# Tuning a minibinder against a Kluyveromyces DNA repair methyltransferase

The target is methylated-DNA--protein-cysteine methyltransferase from Kluyveromyces, and the binder is a 66-residue miniprotein.

Target sequence: MSHLLVYDFMEHDLANVLIVVKPSTKSLVFVSLSGTKPKLLGDAKKFVSKVNSLSKNKGSIYTLKNKSILKSDDVAWLEQLSFDFLQILAGGIDSQTNIKCEYLLGTEFQKKVWETTKTIKAGATISYQQLAVLLGNPKAVRAIGSALAKNNIAVVIPCHRIIGSKGKLTGFRWGIELKESLLRQEQAI

Starting design: MQEVIAVTFKGRRYILALHYDEDGNIYKVVIFHADDDDKPVSREEAEKVFEEHFGQPLPPDYEQFR

The two are predicted to dock like this:
């Protein structure tokens, strides 16, 4: 079964962005930040390649195309999703945004971490230990950190809102400076 | 359904993890200090924070965590 994925580039003061969506389910599946267009697209191609390597036994293959192939209804939907994404990136409206996420990679534990992280609103931060408590697994701090590092849907799954003990900014796939900028725009620090 | 928010009460920031039932009522909450992840929020303190913010009593299933 063939599944279409579509990518689009966006520019923002904090970061250049590439998103990947799945039009058939109207879902966001991948985000890459901070890089040149070739770097961001390379990240998306690696993601799709990994998805395909794991889905081969299910008879599924994912193809990645530029947004230019979309028809009018899908274009309008993607424009609205892209607008909503940029509002979230600016520290704005995630409590009022309904961007649907679909996880094409990840274990059931990792997906639970990401879904719980998605519930953290702009202006809030929690520690890795506190996230472990909310997950009902207070001993799983290392596994939680690993899951957050593998978040493929940055910003909408707000792993930048998970911080170290005593407010230390640790680990962020796109750099500590961007993590700090996101949190300051959200008024969380 | 879960939601995690920050609130301010008497100059201090707290993190509230809210659990909603299907009718939209909050049936469980976990409360942390935003600025000190080692210090637990007692039931007495949680009652004050929750009642001030929501205008309703703290859910009976409050669990105190670090």
């Amino acid at each position: 079964m063939s599944h279409l994925l579509v990518y689009d580039f966006m520019e923002h003061d904090l970061a250049n962005v590439l998103i990947v969506v799945k039009p058939s389910t109207k879902s966001l599946v991948f985000v890459s930040l901070s890089g040149t267009k070739p770097k961001l697209l390379g990240d998306a191609k690696k993601f799709v390649s990994k998805v395909n390597s794991l889905s081969k036994n299910k008879g599924s293959i994912y193809t990645l195309k530029n947004k230019s192939i979309l028809k009018s209804d899908d274009v309008a939907w993607l424009e609205q999703l892209s607008f909503d994404f940029l509002q979230i990136l600016a520290g704005g409206i995630d409590s009022q945004t309904n961007i649907k996420c679909e996880y094409l990679l990840g274990t059931e534990f990792q997906k639970k971490v990401w879904e719980t992280t998605k519930t953290i609103k702009a202006g809030a931060t929690i520690s890795y230990q506190q996230l472990a408590v909310l997950l009902g697994n207070p001993k799983a701090v290392r596994a939680i950190g690993s899951a957050l590092a593998k978040n493929n849907i940055a910003v909408v799954i707000p792993c930048h809102r998970i911080i170290g003990s005593k407010g230390k900014l640790t680990g962020f796939r796109w750099g500590i400076e961007l993590k700090e900028s996101l949190l300051r725009q959200e008024q969380a620090i | 359904m879960q939601e995690v928010i920050a609130v301010t009460f008497k100059g201090r920031r707290y993190i509230l993890a809210l659990h909603y039932d299907e009718d939209g009522n909050i049936y469980k909450v976990v409360i942390f200090h935003a600025d000190d992840d080692d210090k637990p929020v007692s039931r007495e303190e949680a009652e004050k924070v929750f009642e001030e913010h929501f205008g309703q009593p703290l859910p009976p299933d409050y669990e105190q965590f670090r």

All structures here are computed, and each mutation's effect comes from comparing predicted interfaces, not from measurement.

The binder lays a three-stranded sheet against the target. On the first strand, V4 makes backbone hydrogen bonds with target T119 and K121. Binder A17, V30 and F32 gather around target L134, while an acidic binder loop, D36 to D38, reaches target S165 and K166.

## The sheet and its flanking loops

Step 1 introduces Q2T/V4Y, and predicted binding is greatly reduced. Binder Q2 originally hydrogen-bonds to target T119, and V4 rests against T119 and I120. The variant has no reliable pose. Tyrosine may be too bulky beside the paired backbones, but either mutation could be responsible.

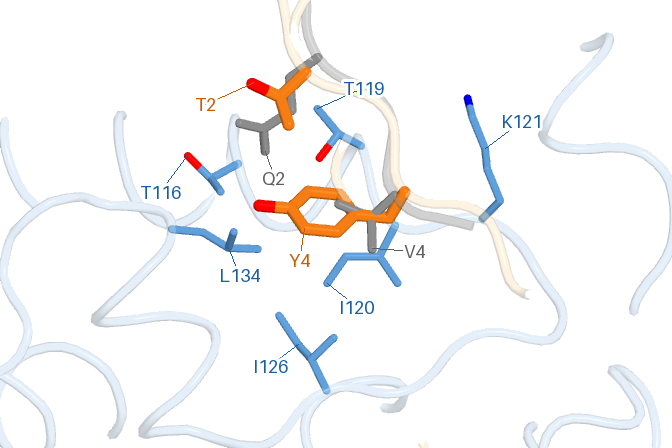
Q2T/V4Y laid onto the earlier pose near target T119, I120 and K121, with old side chains gray, new ones orange and target residues blue. Dashes in these pictures mark polar contacts in a single prediction; the text follows the consensus of the predictions, so the two can differ.

Step 2, F32I, is strongly disfavored by the calculation. On the third strand, the phenylalanine spans target Q130, V133 and L134. With isoleucine the binder cannot be placed confidently, suggesting that a shorter, branched side chain is a poor substitute for the flat ring.

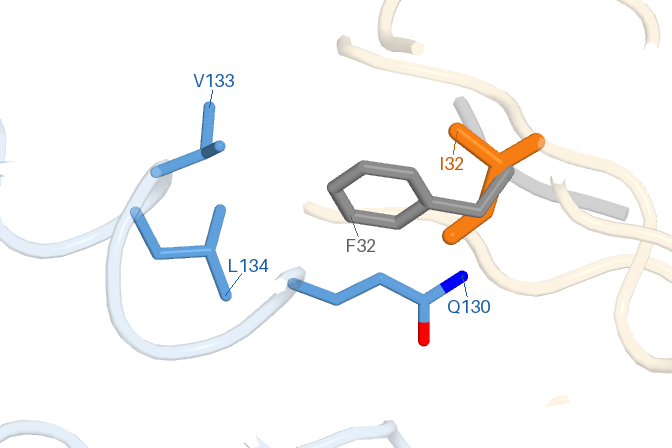
F32I beside target Q130, V133 and L134.

With H33Y/F65Y in step 3, predicted binding is essentially unchanged. Either ring at binder position 33 only grazes target Q130, and Y65, near the binder's C-terminus, keeps the contact with V133. Neither mutation is kept.

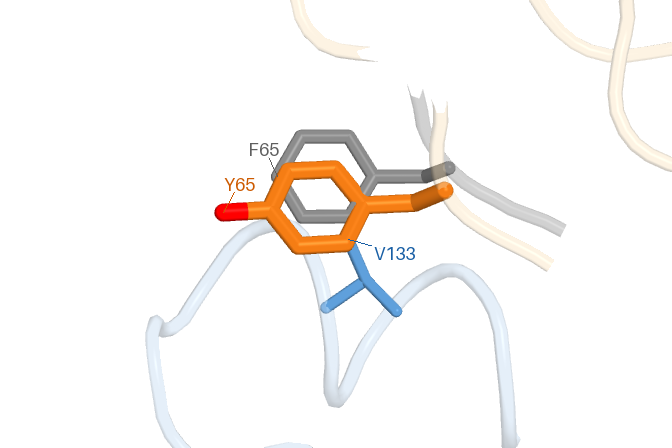
F65Y beside target V133.

Step 4 tries D36N, which leaves predicted binding about the same and is set aside. Removing the charge ends this loop residue's salt bridge to target K166, and binder D37 loses its contacts with S165. These links seem dispensable here, perhaps because binder D38 still pairs with K166.

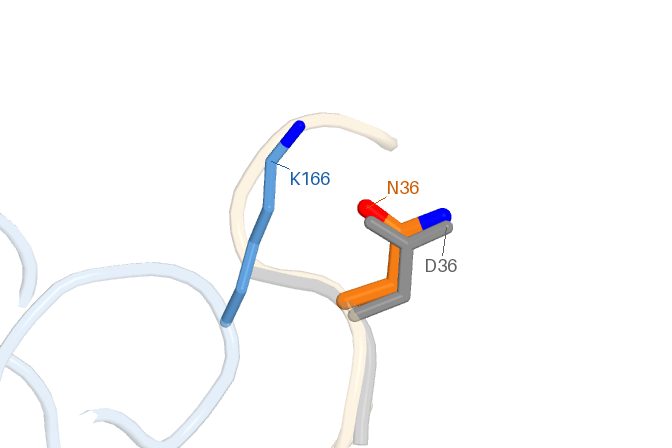
D36N beside target K166.

In step 5, V4Q sharply reduces predicted binding. Valine's contacts with target T119 and I120 give way to an uncertain pose. Glutamine has the same backbone groups, so the likely problem is a longer, polar side chain in a snug, largely nonpolar spot.

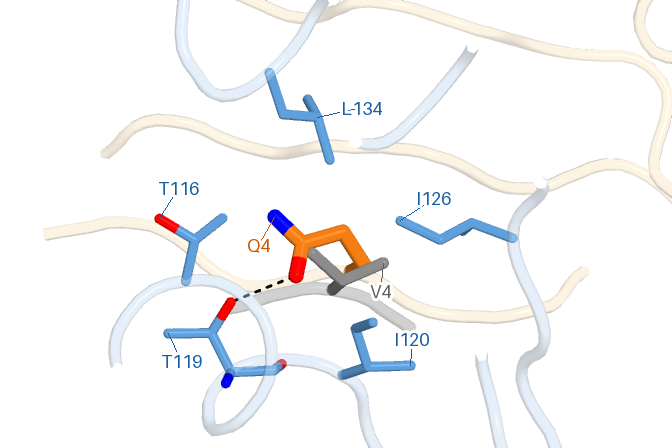
V4Q among target T116, T119, I120, I126 and L134.

Step 6 tests F65Y alone, and the calculation is indifferent. Tyrosine still lies against target V133, although binder F32 no longer does. The added hydroxyl offers no evident advantage, so F65 stays.

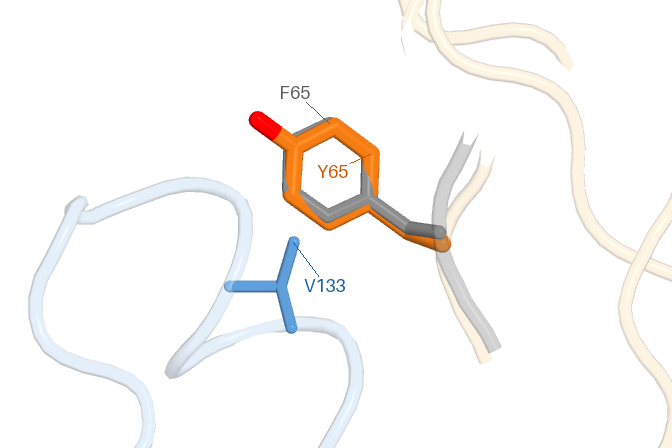
F65Y next to target V133.

A17P/F65N, in step 7, is disfavored by the calculation. Binder A17, on the second strand, had touched target L134, and F65 had touched V133; now no dependable pose emerges. Proline could disrupt the sheet's hydrogen bonding, and asparagine gives up a nonpolar ring, but their effects cannot be separated.

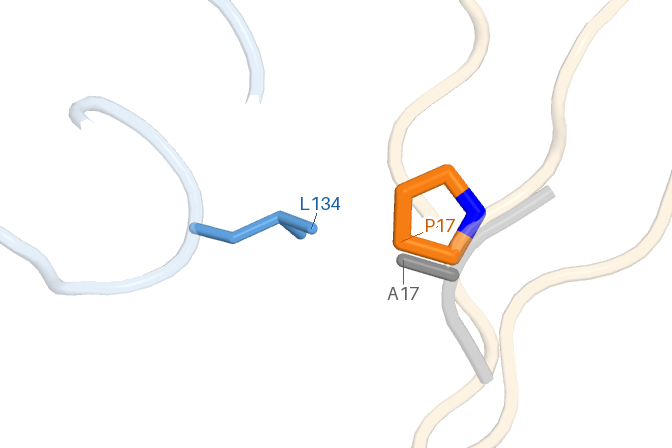
A17P beside target L134.

Step 8 combines F32I/D36G, and predicted binding is much reduced. The ring over target Q130, V133 and L134 goes, along with a salt bridge to K166, and the binder's placement becomes uncertain. F32I did similar damage alone, so little can be learned about the glycine.

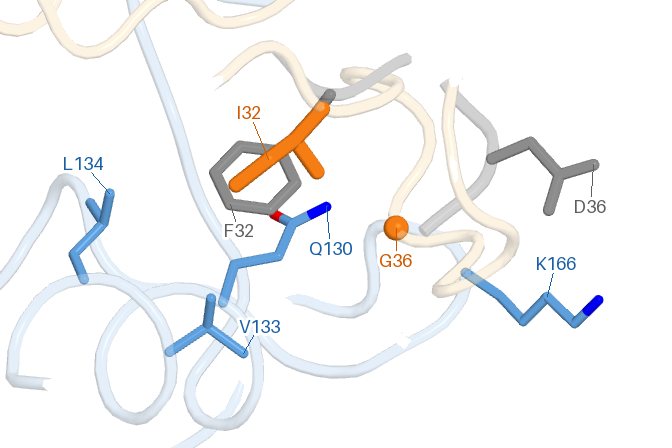
F32I/D36G with target Q130, V133, L134 and K166.

## The sheet's edges and core

Step 9 makes Q2L/H33Y in the still unaltered starting design, and predicted binding is improved. Leucine gives up glutamine's hydrogen bond but stays against target T119, whose methyl group may suit a nonpolar neighbor. Y33 only brushes Q130. Elsewhere, binder I15 gains contact with target I126 and F65 with Q129, while V4 loses its packing against T119 and F32 against V133.

Step 3 hints that H33Y does little, but Q2L is never tested alone, so the credit goes to the pair. This becomes the best design so far.

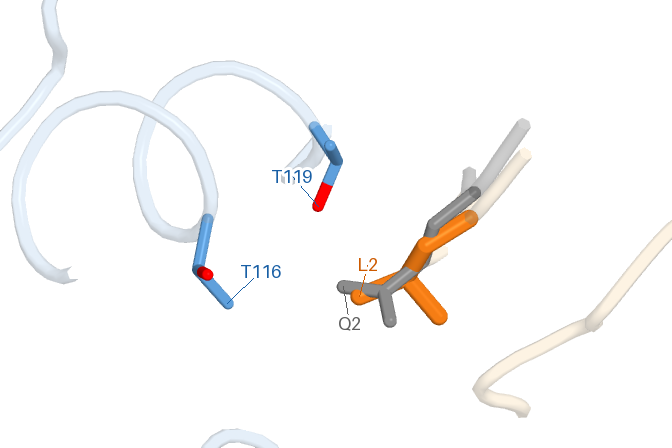
Q2L beside target T116 and T119.

Step 10 adds V4I to that design, with predicted binding about unchanged. Isoleucine preserves the backbone hydrogen bonds and the contact with target I120, and also reaches I126. Binder D37 gains a hydrogen bond to S127, but I15 loses I126, D38 loses its K166 salt bridge and F65 loses Q129. A slightly larger branched, nonpolar residue evidently fits without net gain, and valine is retained.

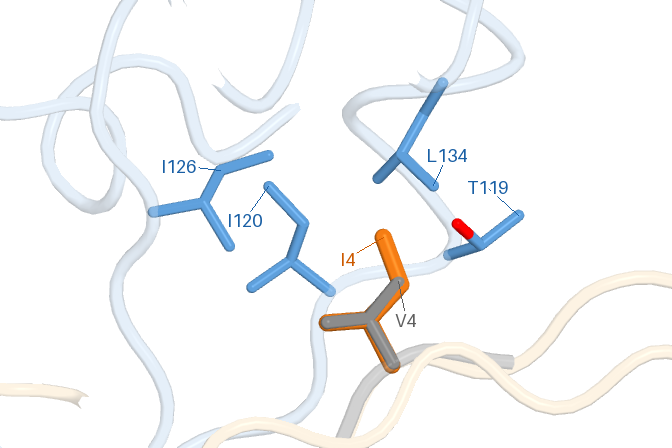
V4I among target T119, I120, I126 and L134.

In step 11, F32I/F65D is heavily disfavored by the calculation. In the best design so far, F32 covers target Q130 and L134, and F65 covers Q129, Q130 and V133. Without both rings there is no trustworthy pose. A charge beside V133 may be unwelcome, but F32I could account for the result alone.

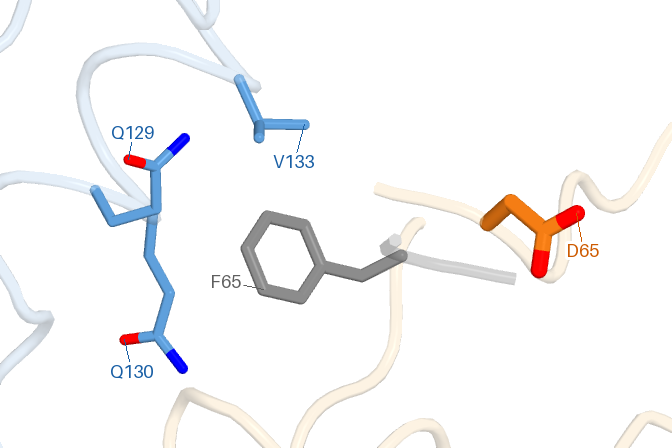
F65D laid onto the earlier pose, beside target Q129, Q130 and V133.

Predicted binding is greatly reduced by V4Y/F32S in step 12. The pair adds bulk where valine met target I120 and removes it where phenylalanine met Q130 and L134. The pose is again unresolved, and either change is a plausible cause.

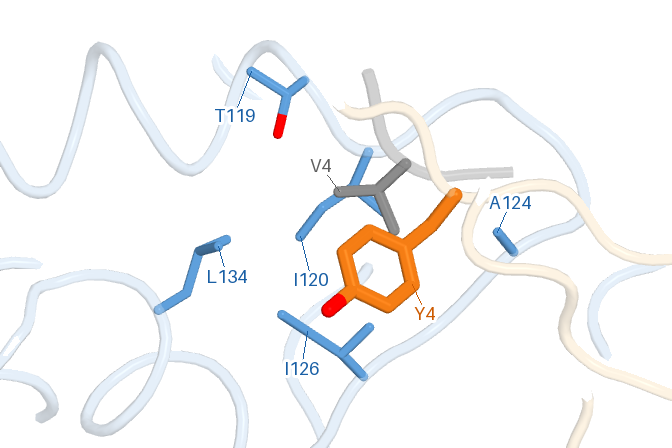
V4Y among target T119, I120, A124, I126 and L134.

Step 13, E3P/F32M, also reduces predicted binding by a wide margin. Binder E3 had rested against target K121, and F32 against Q130 and L134, but the variant has no well-defined placement. Proline may distort the strand that pairs with the target, and flexible methionine may replace a ring poorly. Neither is tested alone.

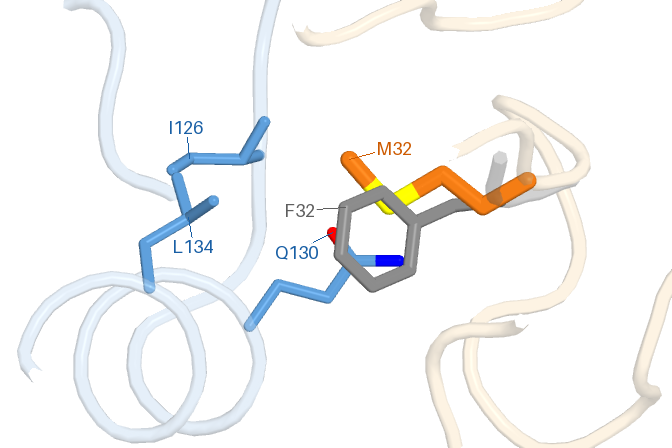
F32M beside target I126, Q130 and L134.

## The acidic loop

Step 14 brings D35Q/D38E to the Q2L/H33Y design and is favored by the calculation. Binder D35 had no consistent partner, whereas Q35 lies against target G167 and hydrogen-bonds to the backbone of A188. E38 keeps the salt bridge to K166 and now packs against that lysine too. Binder D36 loses its own salt bridge, and F65 loses Q129. The longer side chains probably help the loop reach the target, though their shares are unknown. Both are carried forward in the best design so far.

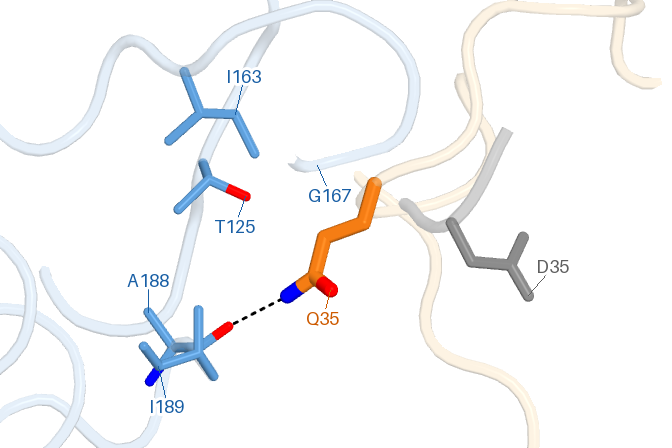
D35Q near target T125, I163, G167, A188 and I189.

Step 15 revisits D36N on this new background, and predicted binding is improved, so the mutation is kept. Both aspartate and asparagine merely skim target Q130, and binder D37 loses its packing against S127. These contacts do not explain the gain. One possibility is that, unlike in step 4, D36 has no salt bridge to lose, so neutralizing it simply eases repulsion within the loop. A mutation can be worth retesting once its neighbors change.

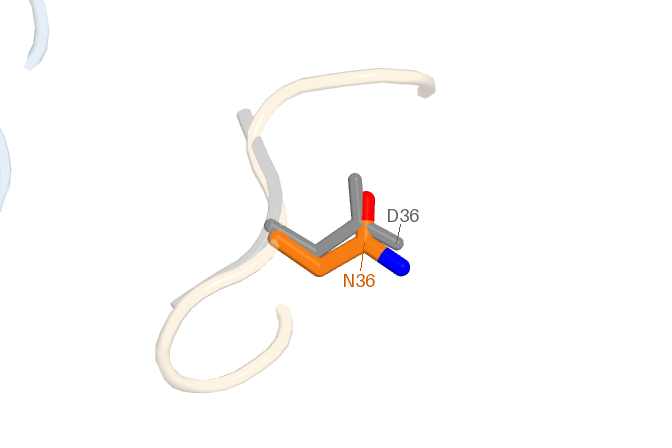
D36N, with no target residue close enough to be drawn.

## The whole interface

The best design overall carries Q2L/H33Y/D35Q/D36N/D38E. Its modelled interface is confident, and its predicted binding is greatly improved over the start.

Final design: MLEVIAVTFKGRRYILALHYDEDGNIYKVVIFYAQNDEKPVSREEAEKVFEEHFGQPLPPDYEQFR

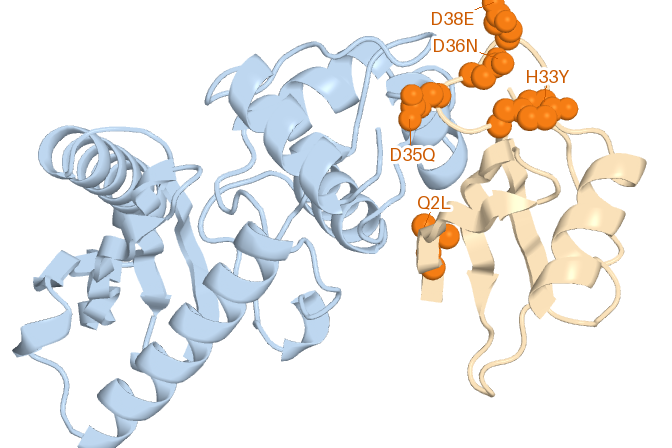
The final complex, with the target pale blue, the binder pale orange and side chains that differ from the start as orange spheres.

The predictions favor a first strand that pairs with the backbone of target T119 and K121, with valine or isoleucine at binder position 4 against I120. They favor phenylalanine at position 32 over target Q130 and L134, where binder A17 and V30 also meet L134. At position 65, either phenylalanine or tyrosine suits target V133. Leucine at position 2, against T119, is favored together with tyrosine at 33.

In the loop, the calculation prefers Q35 reaching target G167 and A188, together with E38 pairing with K166. In that setting it also prefers neutral asparagine at 36, while D37 hydrogen-bonds to S165 and the K166 backbone.

The clearest things to avoid are glutamine at binder position 4 and isoleucine at 32. Tyrosine at 4, serine or methionine at 32, prolines in the strands, and asparagine or aspartate at 65 are also suspect, though each is disfavored only alongside another mutation.